The target was Ligand-binding protein SH3, from Gammaproteobacteria.

Target sequence: MWPNTTLPVKAKVLKPYQSAYPKPISFEVGEAVSLGEMDDEYPGWIRVTTADGNTGWAPLKYLVSSGPNDAIATTQYSAQELSAEAGESVELIKQLDGWAWCLDNEGRHGWLPSALLQPI

Starting minibinder sequence: NNKKEEEESLSEEEIEKNLEAMKRIIKVARETMKEAKEEGEEKLVELFRKQLKNLLEILKEAYEDLERQGLTDFAEKFKELIEMVKEILYQQ

Modelled complex:
Amino acid sequence: MWPNTTLPVKAKVLKPYQSAYPKPISFEVGEAVSLGEMDDEYPGWIRVTTADGNTGWAPLKYLVSSGPNDAIATTQYSAQELSAEAGESVELIKQLDGWAWCLDNEGRHGWLPSALLQPI
Amino acid sequence: NNKKEEEESLSEEEIEKNLEAMKRIIKVARETMKEAKEEGEEKLVELFRKQLKNLLEILKEAYEDLERQGLTDFAEKFKELIEMVKEILYQQ
Repeated sequence: MWPNTTLPVKAKVLKPYQSAYPKPISFEVGEAVSLGEMDDEYPGWIRVTTADGNTGWAPLKYLVSSGPNDAIATTQYSAQELSAEAGESVELIKQLDGWAWCLDNEGRHGWLPSALLQPI
Repeated sequence: NNKKEEEESLSEEEIEKNLEAMKRIIKVARETMKEAKEEGEEKLVELFRKQLKNLLEILKEAYEDLERQGLTDFAEKFKELIEMVKEILYQQ
């Protein structure tokens, strides 16, 4: 995490990244979801199943428990990831628990691992 | 009145929708916190406190964004939600 950086800022992609999830989950504020396991690599992310049966990783910080394995979303969220090449410039919009929500030069939004990004 | 004319947008409809969703979320959080306390579920109480602190930060950011946009009426509504969450967190 970059200390005391005011977002948004530009960043350089240090290594190529290929998106791994072709059908990203999404949810709206107030949407109910089912919870699965925590992510071992990125603490703060949890497996979520939306009403349509799709599954993916979502931030714990965007959820409020409504039952033992159920939660309600407090934030609009998409699990969409960007694919990016080394040396590419992106705009960092926000960071969360090891990931950054970015905007690329083609106008697409998505997550990239923060470790691959260096603010310019 | 002296209210400046603003163009209504789809995003303002989304703000209203989010406001109503937040009221429901806070109601659920109040009920689950009360139940956990009554049942002596100390670890759940601490989990719910953490979730409410996260929610409080989300609401504060929404309040600040609305103030920056000059959407003062909506900002006041989110400030009311902030106070409701503080009541759950700090007046137990």

All structures and binding outcomes described here were predicted by computation, not measured.

## Candidate 1: Ala21Met and Phe48Met

The binder's Ala21, on helix 2, rested against target Val29, and its Phe48, on helix 3, against target Ser65. Changing both to methionine made predicted binding weaker than for the starting design, which remained the incumbent.

The binder shifted. Met21 lay against target Gly30, Met48 kept target Ser65, and binder Asn18 lost target Val29. Binder Leu47 and Gln51 picked up target Leu60 and Leu63, respectively. The longer side chain at 21 may have forced a poorer fit despite those new contacts.

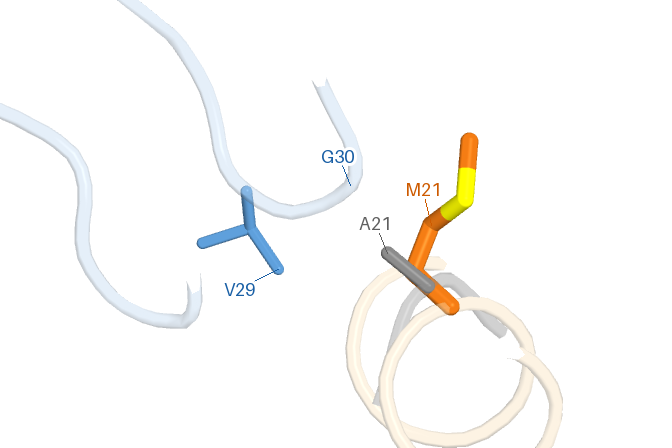
Ala21Met beside target Val29 and Gly30, with the old side chain in gray, the new one in orange and target residues in blue. Dashes in these pictures mark polar contacts in a single prediction; only those that persist from model to model count as bonds in the text.

## Candidate 2: Met22Thr and Thr32Tyr

Both mutations fell on helix 2, where Met22 contacted target Thr74 and Thr32 grazed target Ser65. Predicted binding was far weaker, and no reliable binding arrangement emerged. Threonine may have been too short to replace methionine, or tyrosine too bulky for its site.

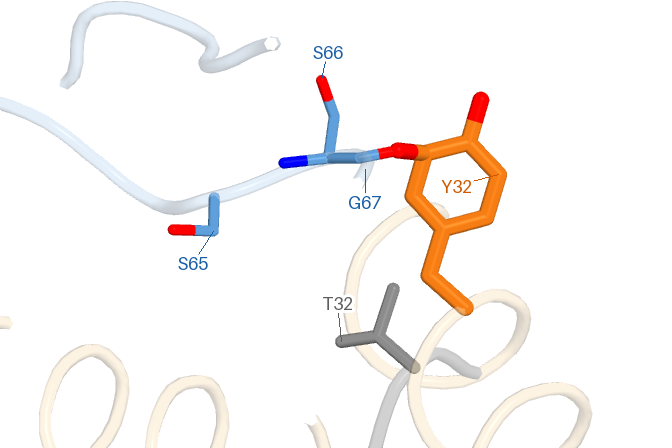
Thr32Tyr with target Ser65, Ser66 and Gly67.

## Candidate 3: Val28Leu and Ile58Gln

Val28 on helix 2 sat against target strand residues Ser66 and Ile72, while Ile58 on helix 3 brushed target Lys61, Thr74 and Thr75. This pair weakened predicted binding greatly, leaving the binder's placement uncertain. Leucine is hydrophobic like valine but reaches farther and branches differently, so shape could have mattered, as could glutamine's polarity.

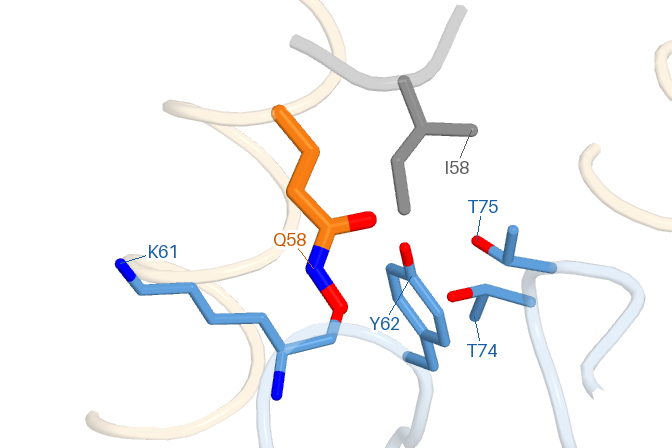
Ile58Gln with target Lys61, Tyr62, Thr74 and Thr75.

## Candidate 4: Ala29Val and Leu47Gly

The binder's Ala29 and Leu47 made only glancing contact with target Val64 and Ser65, respectively. Predicted binding came out much weaker, without a dependable model of the complex. Such light contacts hardly explained the loss. Glycine may have destabilized helix 3, or valine crowded the space around helix 2.

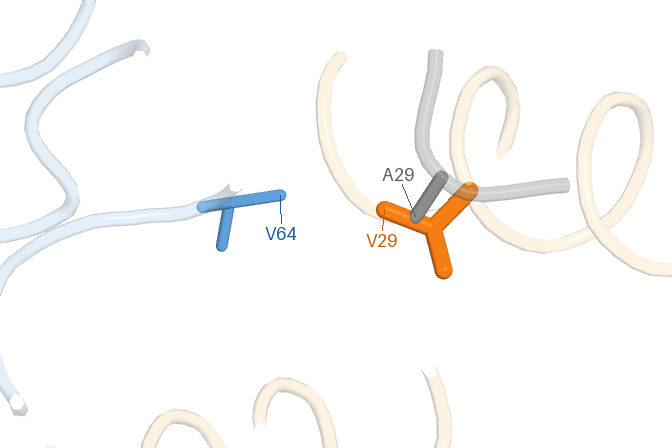
Ala29Val next to target Val64.

## Candidate 5: Asn18Ala and Gln51Ala

Asn18 on helix 2 touched target Val29. Gln51 on helix 3 lay against target Val64 and Ser65, hydrogen bonding to that serine's backbone and side chain. With alanine at both positions, predicted binding was far weaker and the binder could not be placed with confidence. Alanine's side chain cannot hydrogen bond, which made the loss of Gln51 the likelier cause, though it was not tested alone.

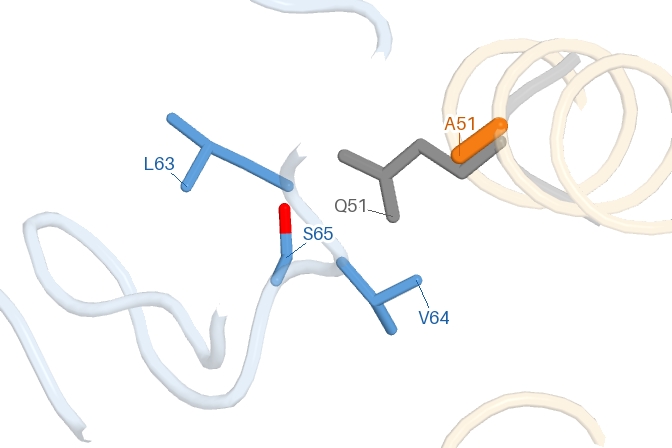
Gln51Ala overlaid on the incumbent's pose, with target Leu63, Val64 and Ser65.

## Candidate 6: Asn18Asp and Ala21Tyr

Binder Asn18 and Ala21, a helical turn apart, both met Val29 in a target loop. Their replacement gave much weaker predicted binding and no trustworthy pose. A negative charge beside a hydrophobic valine could have been costly, and a tyrosine ring may not have fitted in alanine's space.

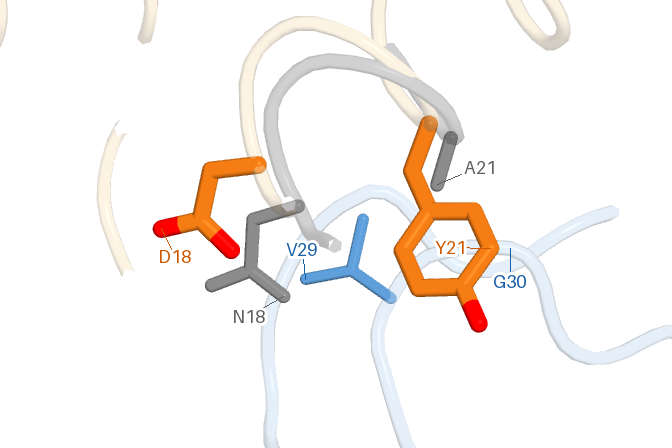
Ala21Tyr and Asn18Asp near target Val29 and Gly30.

## Candidate 7: Ala21Leu and Ile25Val

Ala21 faced target Val29, and Ile25, a turn along helix 2, nestled among target Val64, Ile72 and Thr74. Predicted binding became far weaker, with the docking unresolved. Enlarging one side chain while shortening the next might have lifted the helix off this largely hydrophobic patch.

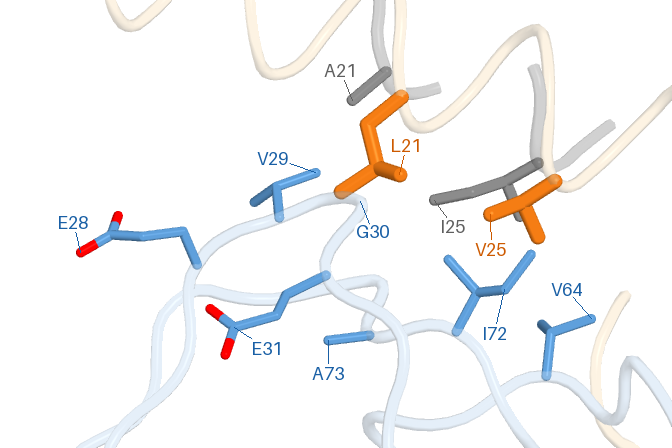
Ile25Val and Ala21Leu overlaid on the incumbent's pose, with target residues including Val29, Gly30, Val64 and Ile72.

## Candidate 8: Ile25Val and Asn54Gln

The same shortening of Ile25 was paired with lengthening Asn54, a helix 3 residue that leaned on target Lys61. The result was weaker predicted binding.

Gln54 kept the lysine contact, but Val25 only skimmed target Val64, Ile72, Thr74 and their neighbors. Binder Asn18 also lost its packing with target Val29, as did binder Gln51 with target Ser65. Isoleucine's extra carbon probably helped fill the patch and seat both helices.

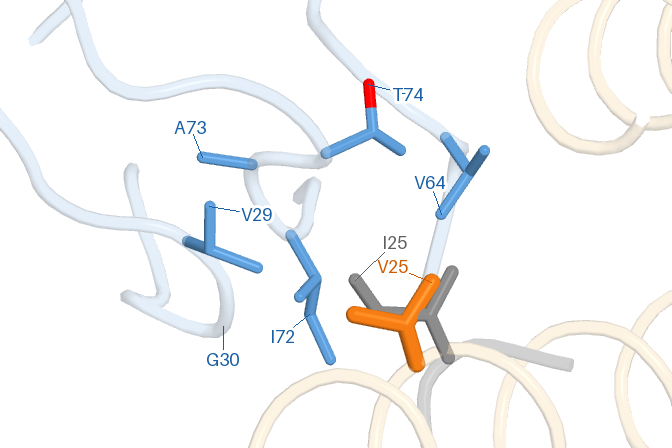
Ile25Val among target Val29, Gly30, Val64, Ile72, Ala73 and Thr74.

## Candidate 9: Asn18Leu and Ile58Thr

These mutations replaced the asparagine beside target Val29 and the isoleucine at the edge of target Lys61, Thr74 and Thr75. Predicted binding was essentially unchanged, so the incumbent stayed. Leu18 still met the valine, and Thr58 lightly touched both threonines. Both positions apparently tolerated a polarity change at modest size, unless the two effects cancelled.

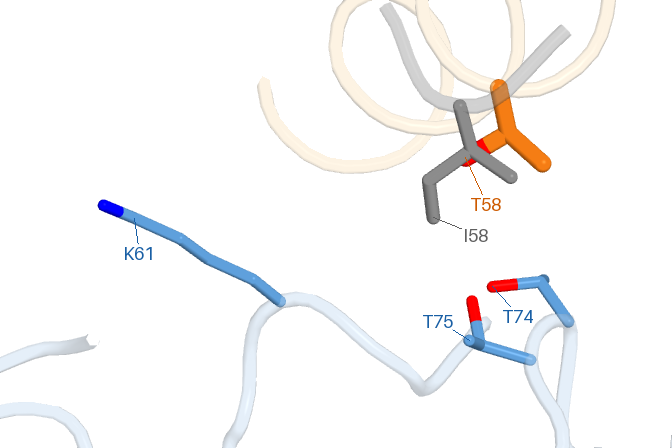
Ile58Thr with target Lys61, Thr74 and Thr75.

## Candidate 10: Ile25Leu and Asn54His

Leucine replaced the isoleucine lying among target Val64, Ile72 and Thr74, and histidine replaced the asparagine against target Lys61. Far weaker predicted binding followed, with no convincing pose. Leucine matches isoleucine in size, so branching may have mattered at 25, although the histidine ring could equally have been responsible.

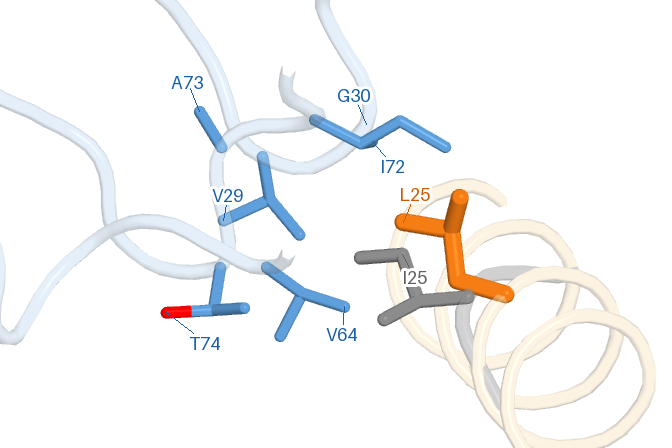
Ile25Leu overlaid on the incumbent's pose, with target residues including Val64, Ile72 and Thr74.

## Candidate 11: Lys4Leu and Thr32Met

Lys4 on helix 1 had no consistent target contact, and Thr32 only just reached target Ser65. Predicted binding was stronger, and this candidate became the incumbent, carrying both mutations forward.

Met32 now lay against target Ser65 and Ser66, while Leu4 still made no lasting contact. Methionine's long, flexible side chain plausibly extended the interface along the target strand, though an indirect contribution from Leu4 could not be excluded.

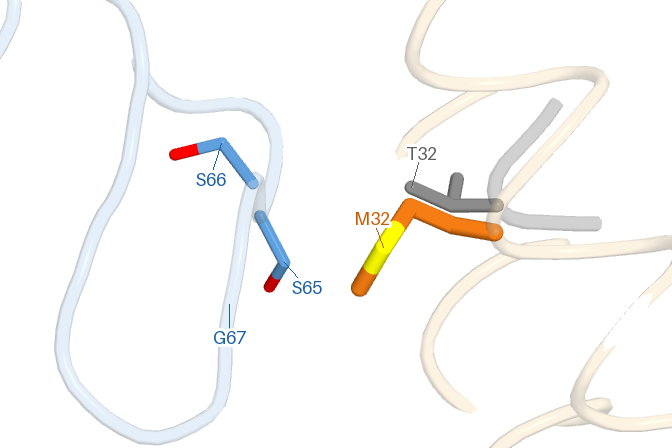
Thr32Met beside target Ser65, Ser66 and Gly67.

## Candidate 12: Val28Ile and Gln51Met

In the new incumbent, Val28 contacted target Ser66 and Ile72, and Gln51 hydrogen bonded to target Ser65. Mutating them left predicted binding much weaker and the complex poorly defined. Methionine approximates glutamine's length but lacks its amide, which likely cost the hydrogen bonds. Isoleucine may also have crowded position 28.

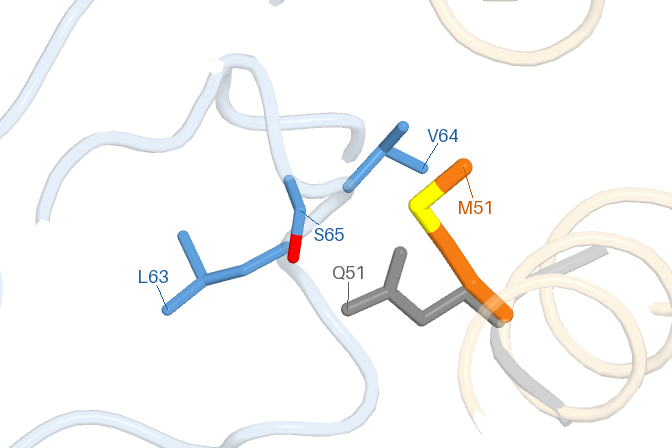
Gln51Met overlaid on the incumbent's pose, with target Leu63, Val64 and Ser65.

## Candidate 13: Asn54Tyr and Ile58Trp

Two aromatics went into helix 3, where Asn54 met target Lys61 and Ile58 brushed target Lys61, Thr74 and Thr75. Predicted binding was far weaker.

Tyr54 kept the lysine contact. Trp58 reached target Trp2 and hydrogen bonded to target Thr75 and the backbone of Thr74. The binder moved, bringing its Leu10 and Asn18 onto target Trp2 and its Met32 onto target Gly67. These gains did not explain the result, but the large rings may have imposed a less favorable orientation.

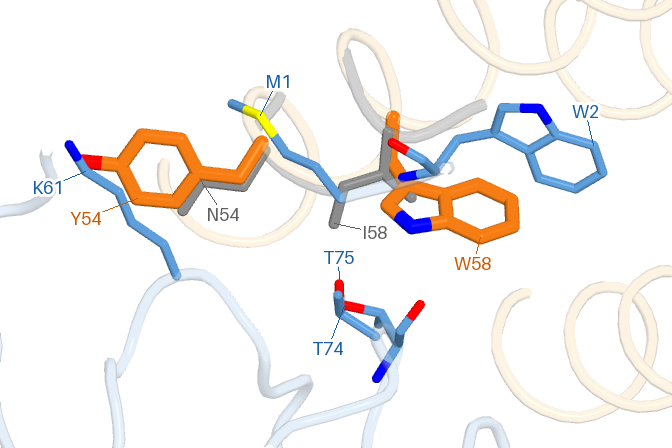
Ile58Trp and Asn54Tyr with target Met1, Trp2, Lys61, Thr74 and Thr75.

## Candidate 14: Met32Asn and Gln51Leu

Binder Met32 covered target Ser65 and Ser66, and binder Gln51 hydrogen bonded to the first of those serines. This candidate had much weaker predicted binding and no credible placement. Asparagine has less reach than methionine and leucine has no polar tip, so two holds on the same strand were probably lost together.

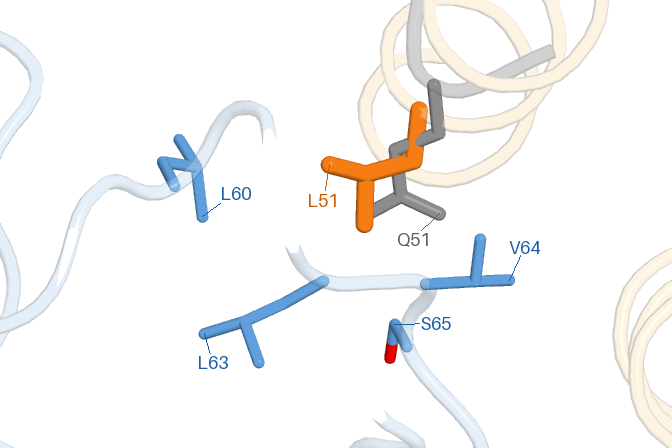
Gln51Leu with target Leu60, Leu63, Val64 and Ser65.

## Candidate 15: Gln51Asn and Tyr90Arg

Gln51, against target Val64 and Ser65, was shortened by one carbon, and Tyr90 on helix 4, with no regular target contact, became arginine. Predicted binding again turned far weaker, and the pose was unreliable. An amide at 51 probably needed glutamine's length to reach the serine, although Arg90 might have disturbed the binder's fold.

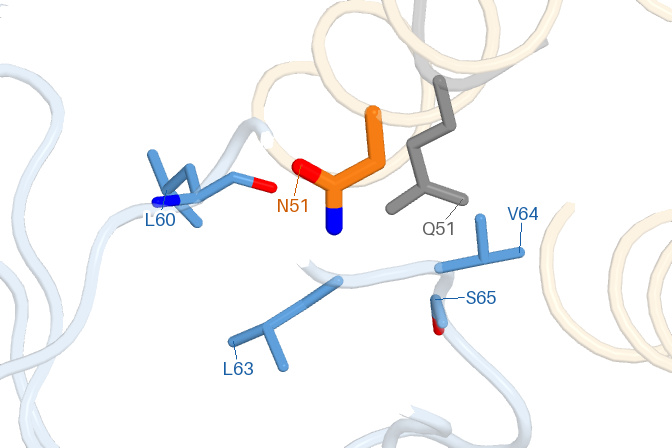
Gln51Asn near target Leu60, Leu63, Val64 and Ser65.

## Candidate 16: Val28Ala and Ile58Leu

The valine against target Ser66 and Ile72 was trimmed, and the isoleucine near target Lys61, Thr74 and Thr75 was swapped for its isomer. The prediction was for much weaker binding, with no settled arrangement. Alanine may have left a gap over target Ile72. Together with the larger replacements, this suggested a close size requirement at 28.

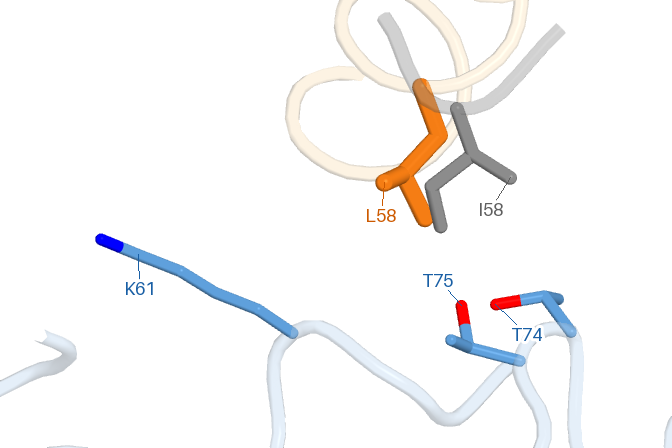
Ile58Leu with target Lys61, Thr74 and Thr75.

## Candidate 17: Val28Gly and Gln51Trp

Glycine removed the side chain facing target Ser66 and Ile72, and tryptophan replaced the glutamine bonded to target Ser65. Predicted binding weakened sharply, and no contacts could be assigned reliably. Glycine likely cost both packing and helix stability, while the bulky indole was unlikely to reproduce glutamine's bonding geometry.

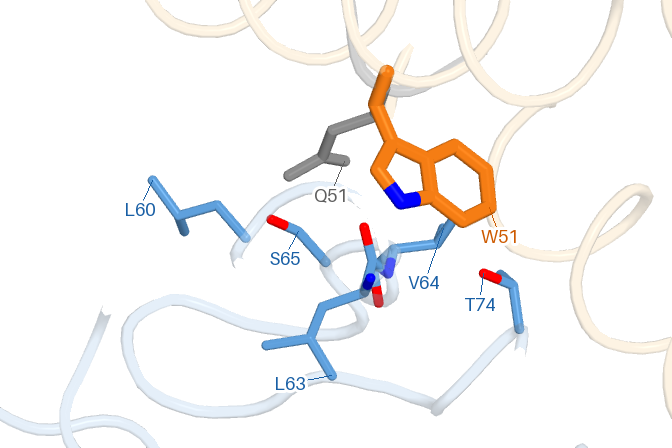
Gln51Trp overlaid on the incumbent's pose, with target Leu60, Leu63, Val64, Ser65 and Thr74.

## Candidate 18: Gln51Tyr and Asn54Glu

On successive turns of helix 3, Gln51 engaged target Val64 and Ser65, and Asn54 touched target Lys61. With both mutated, predicted binding was far weaker and the docking uncertain. Glutamate could in principle pair with the lysine, but any such attraction apparently failed to offset tyrosine at 51.

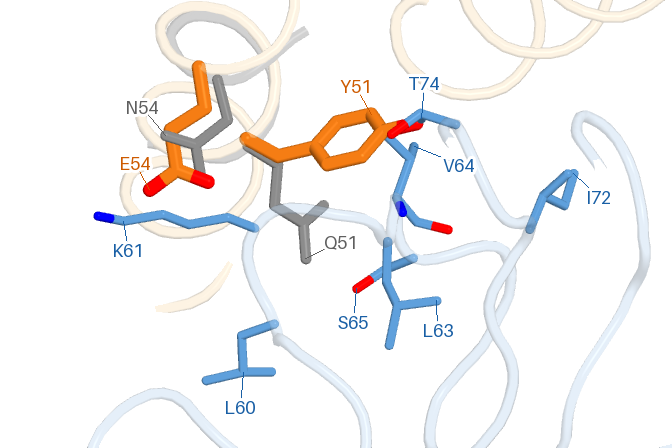
Gln51Tyr and Asn54Glu overlaid on the incumbent's pose, with target residues including Lys61, Val64 and Ser65.

## Candidate 19: Lys3Asn and Met33Leu

Neither Lys3, in a loop near the binder's N terminus, nor Met33 on helix 2 touched the target consistently. Predicted binding grew stronger, and both mutations passed into the new incumbent. The new residues also lacked stable target contacts, so contacts did not explain the gain. Leu33 might have steadied the helix next to Met32, but its effect was not separated from that of Asn3.

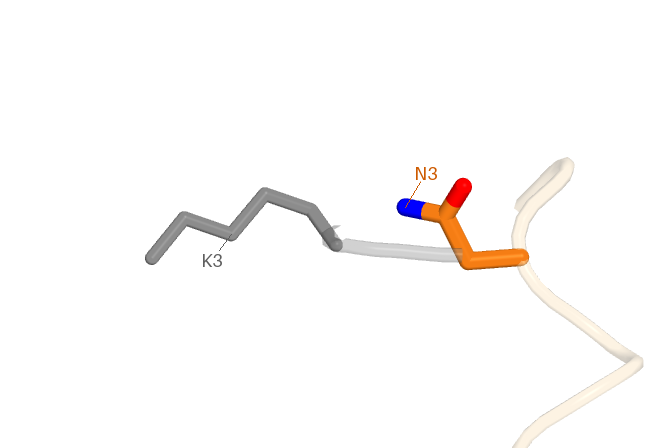
Lys3Asn with the previous binder overlaid on the new pose and no target residue near enough to draw.

## The resulting design

Candidate 19 was the best overall. It carried Lys3Asn, Lys4Leu, Thr32Met and Met33Leu, and its predicted binding was far stronger than the starting design's.

Final sequence: NNNLEEEESLSEEEIEKNLEAMKRIIKVAREMLKEAKEEGEEKLVELFRKQLKNLLEILKEAYEDLERQGLTDFAEKFKELIEMVKEILYQQ

Its confidently modelled interface retained the original packing, with binder Met32 added against target Ser65 and Ser66, and binder Ile58 now against target Tyr62. A starting hydrogen bond from binder Arg24 to the backbone of target Gly30 no longer appeared.

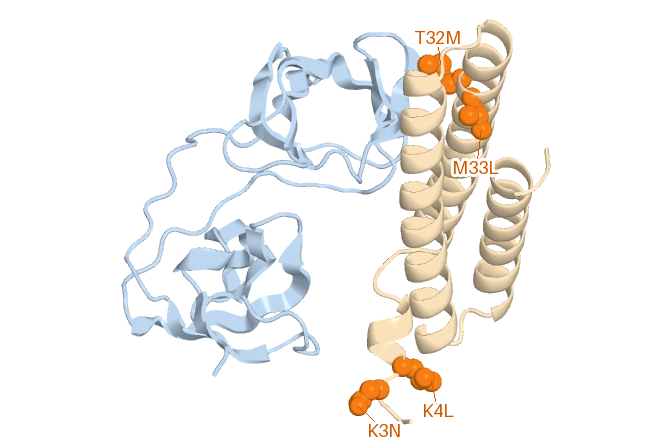
The final complex, with the target pale blue, the binder pale orange and side chains that differ from the start as orange spheres.

## What this target wanted from a binder

The predictions favored two helices fitted closely over target residues Val64 to Ser66, Ile72 and Thr74. Since mutations always came in pairs, preferences at single positions remained inferences.

The most consistent preference was for glutamine at binder position 51, with the length and amide to hydrogen bond to target Ser65. Every candidate that replaced it had far weaker predicted binding. Around it, the predictions favored closely sized hydrophobic binder residues, Ile25 and Val28, along with a flexible methionine at 32. The best design also kept Met22 and Leu55 against target Thr74, Phe48 against target Ser65, a small Ala21 beside target Val29, and Asn54 at target Lys61. Binder positions 18 and 58 showed some latitude, accepting leucine and threonine together.

The predictions disfavored candidates that added bulk at 21, altered size or branching at 25 or 28, placed aromatic rings at 32, 54 or 58, or put glycine in the interface helices. Extra contacts that came with a shift of the binder accompanied weaker predicted binding both times, so the favored route was to preserve the central fit and make changes at its edge or beyond.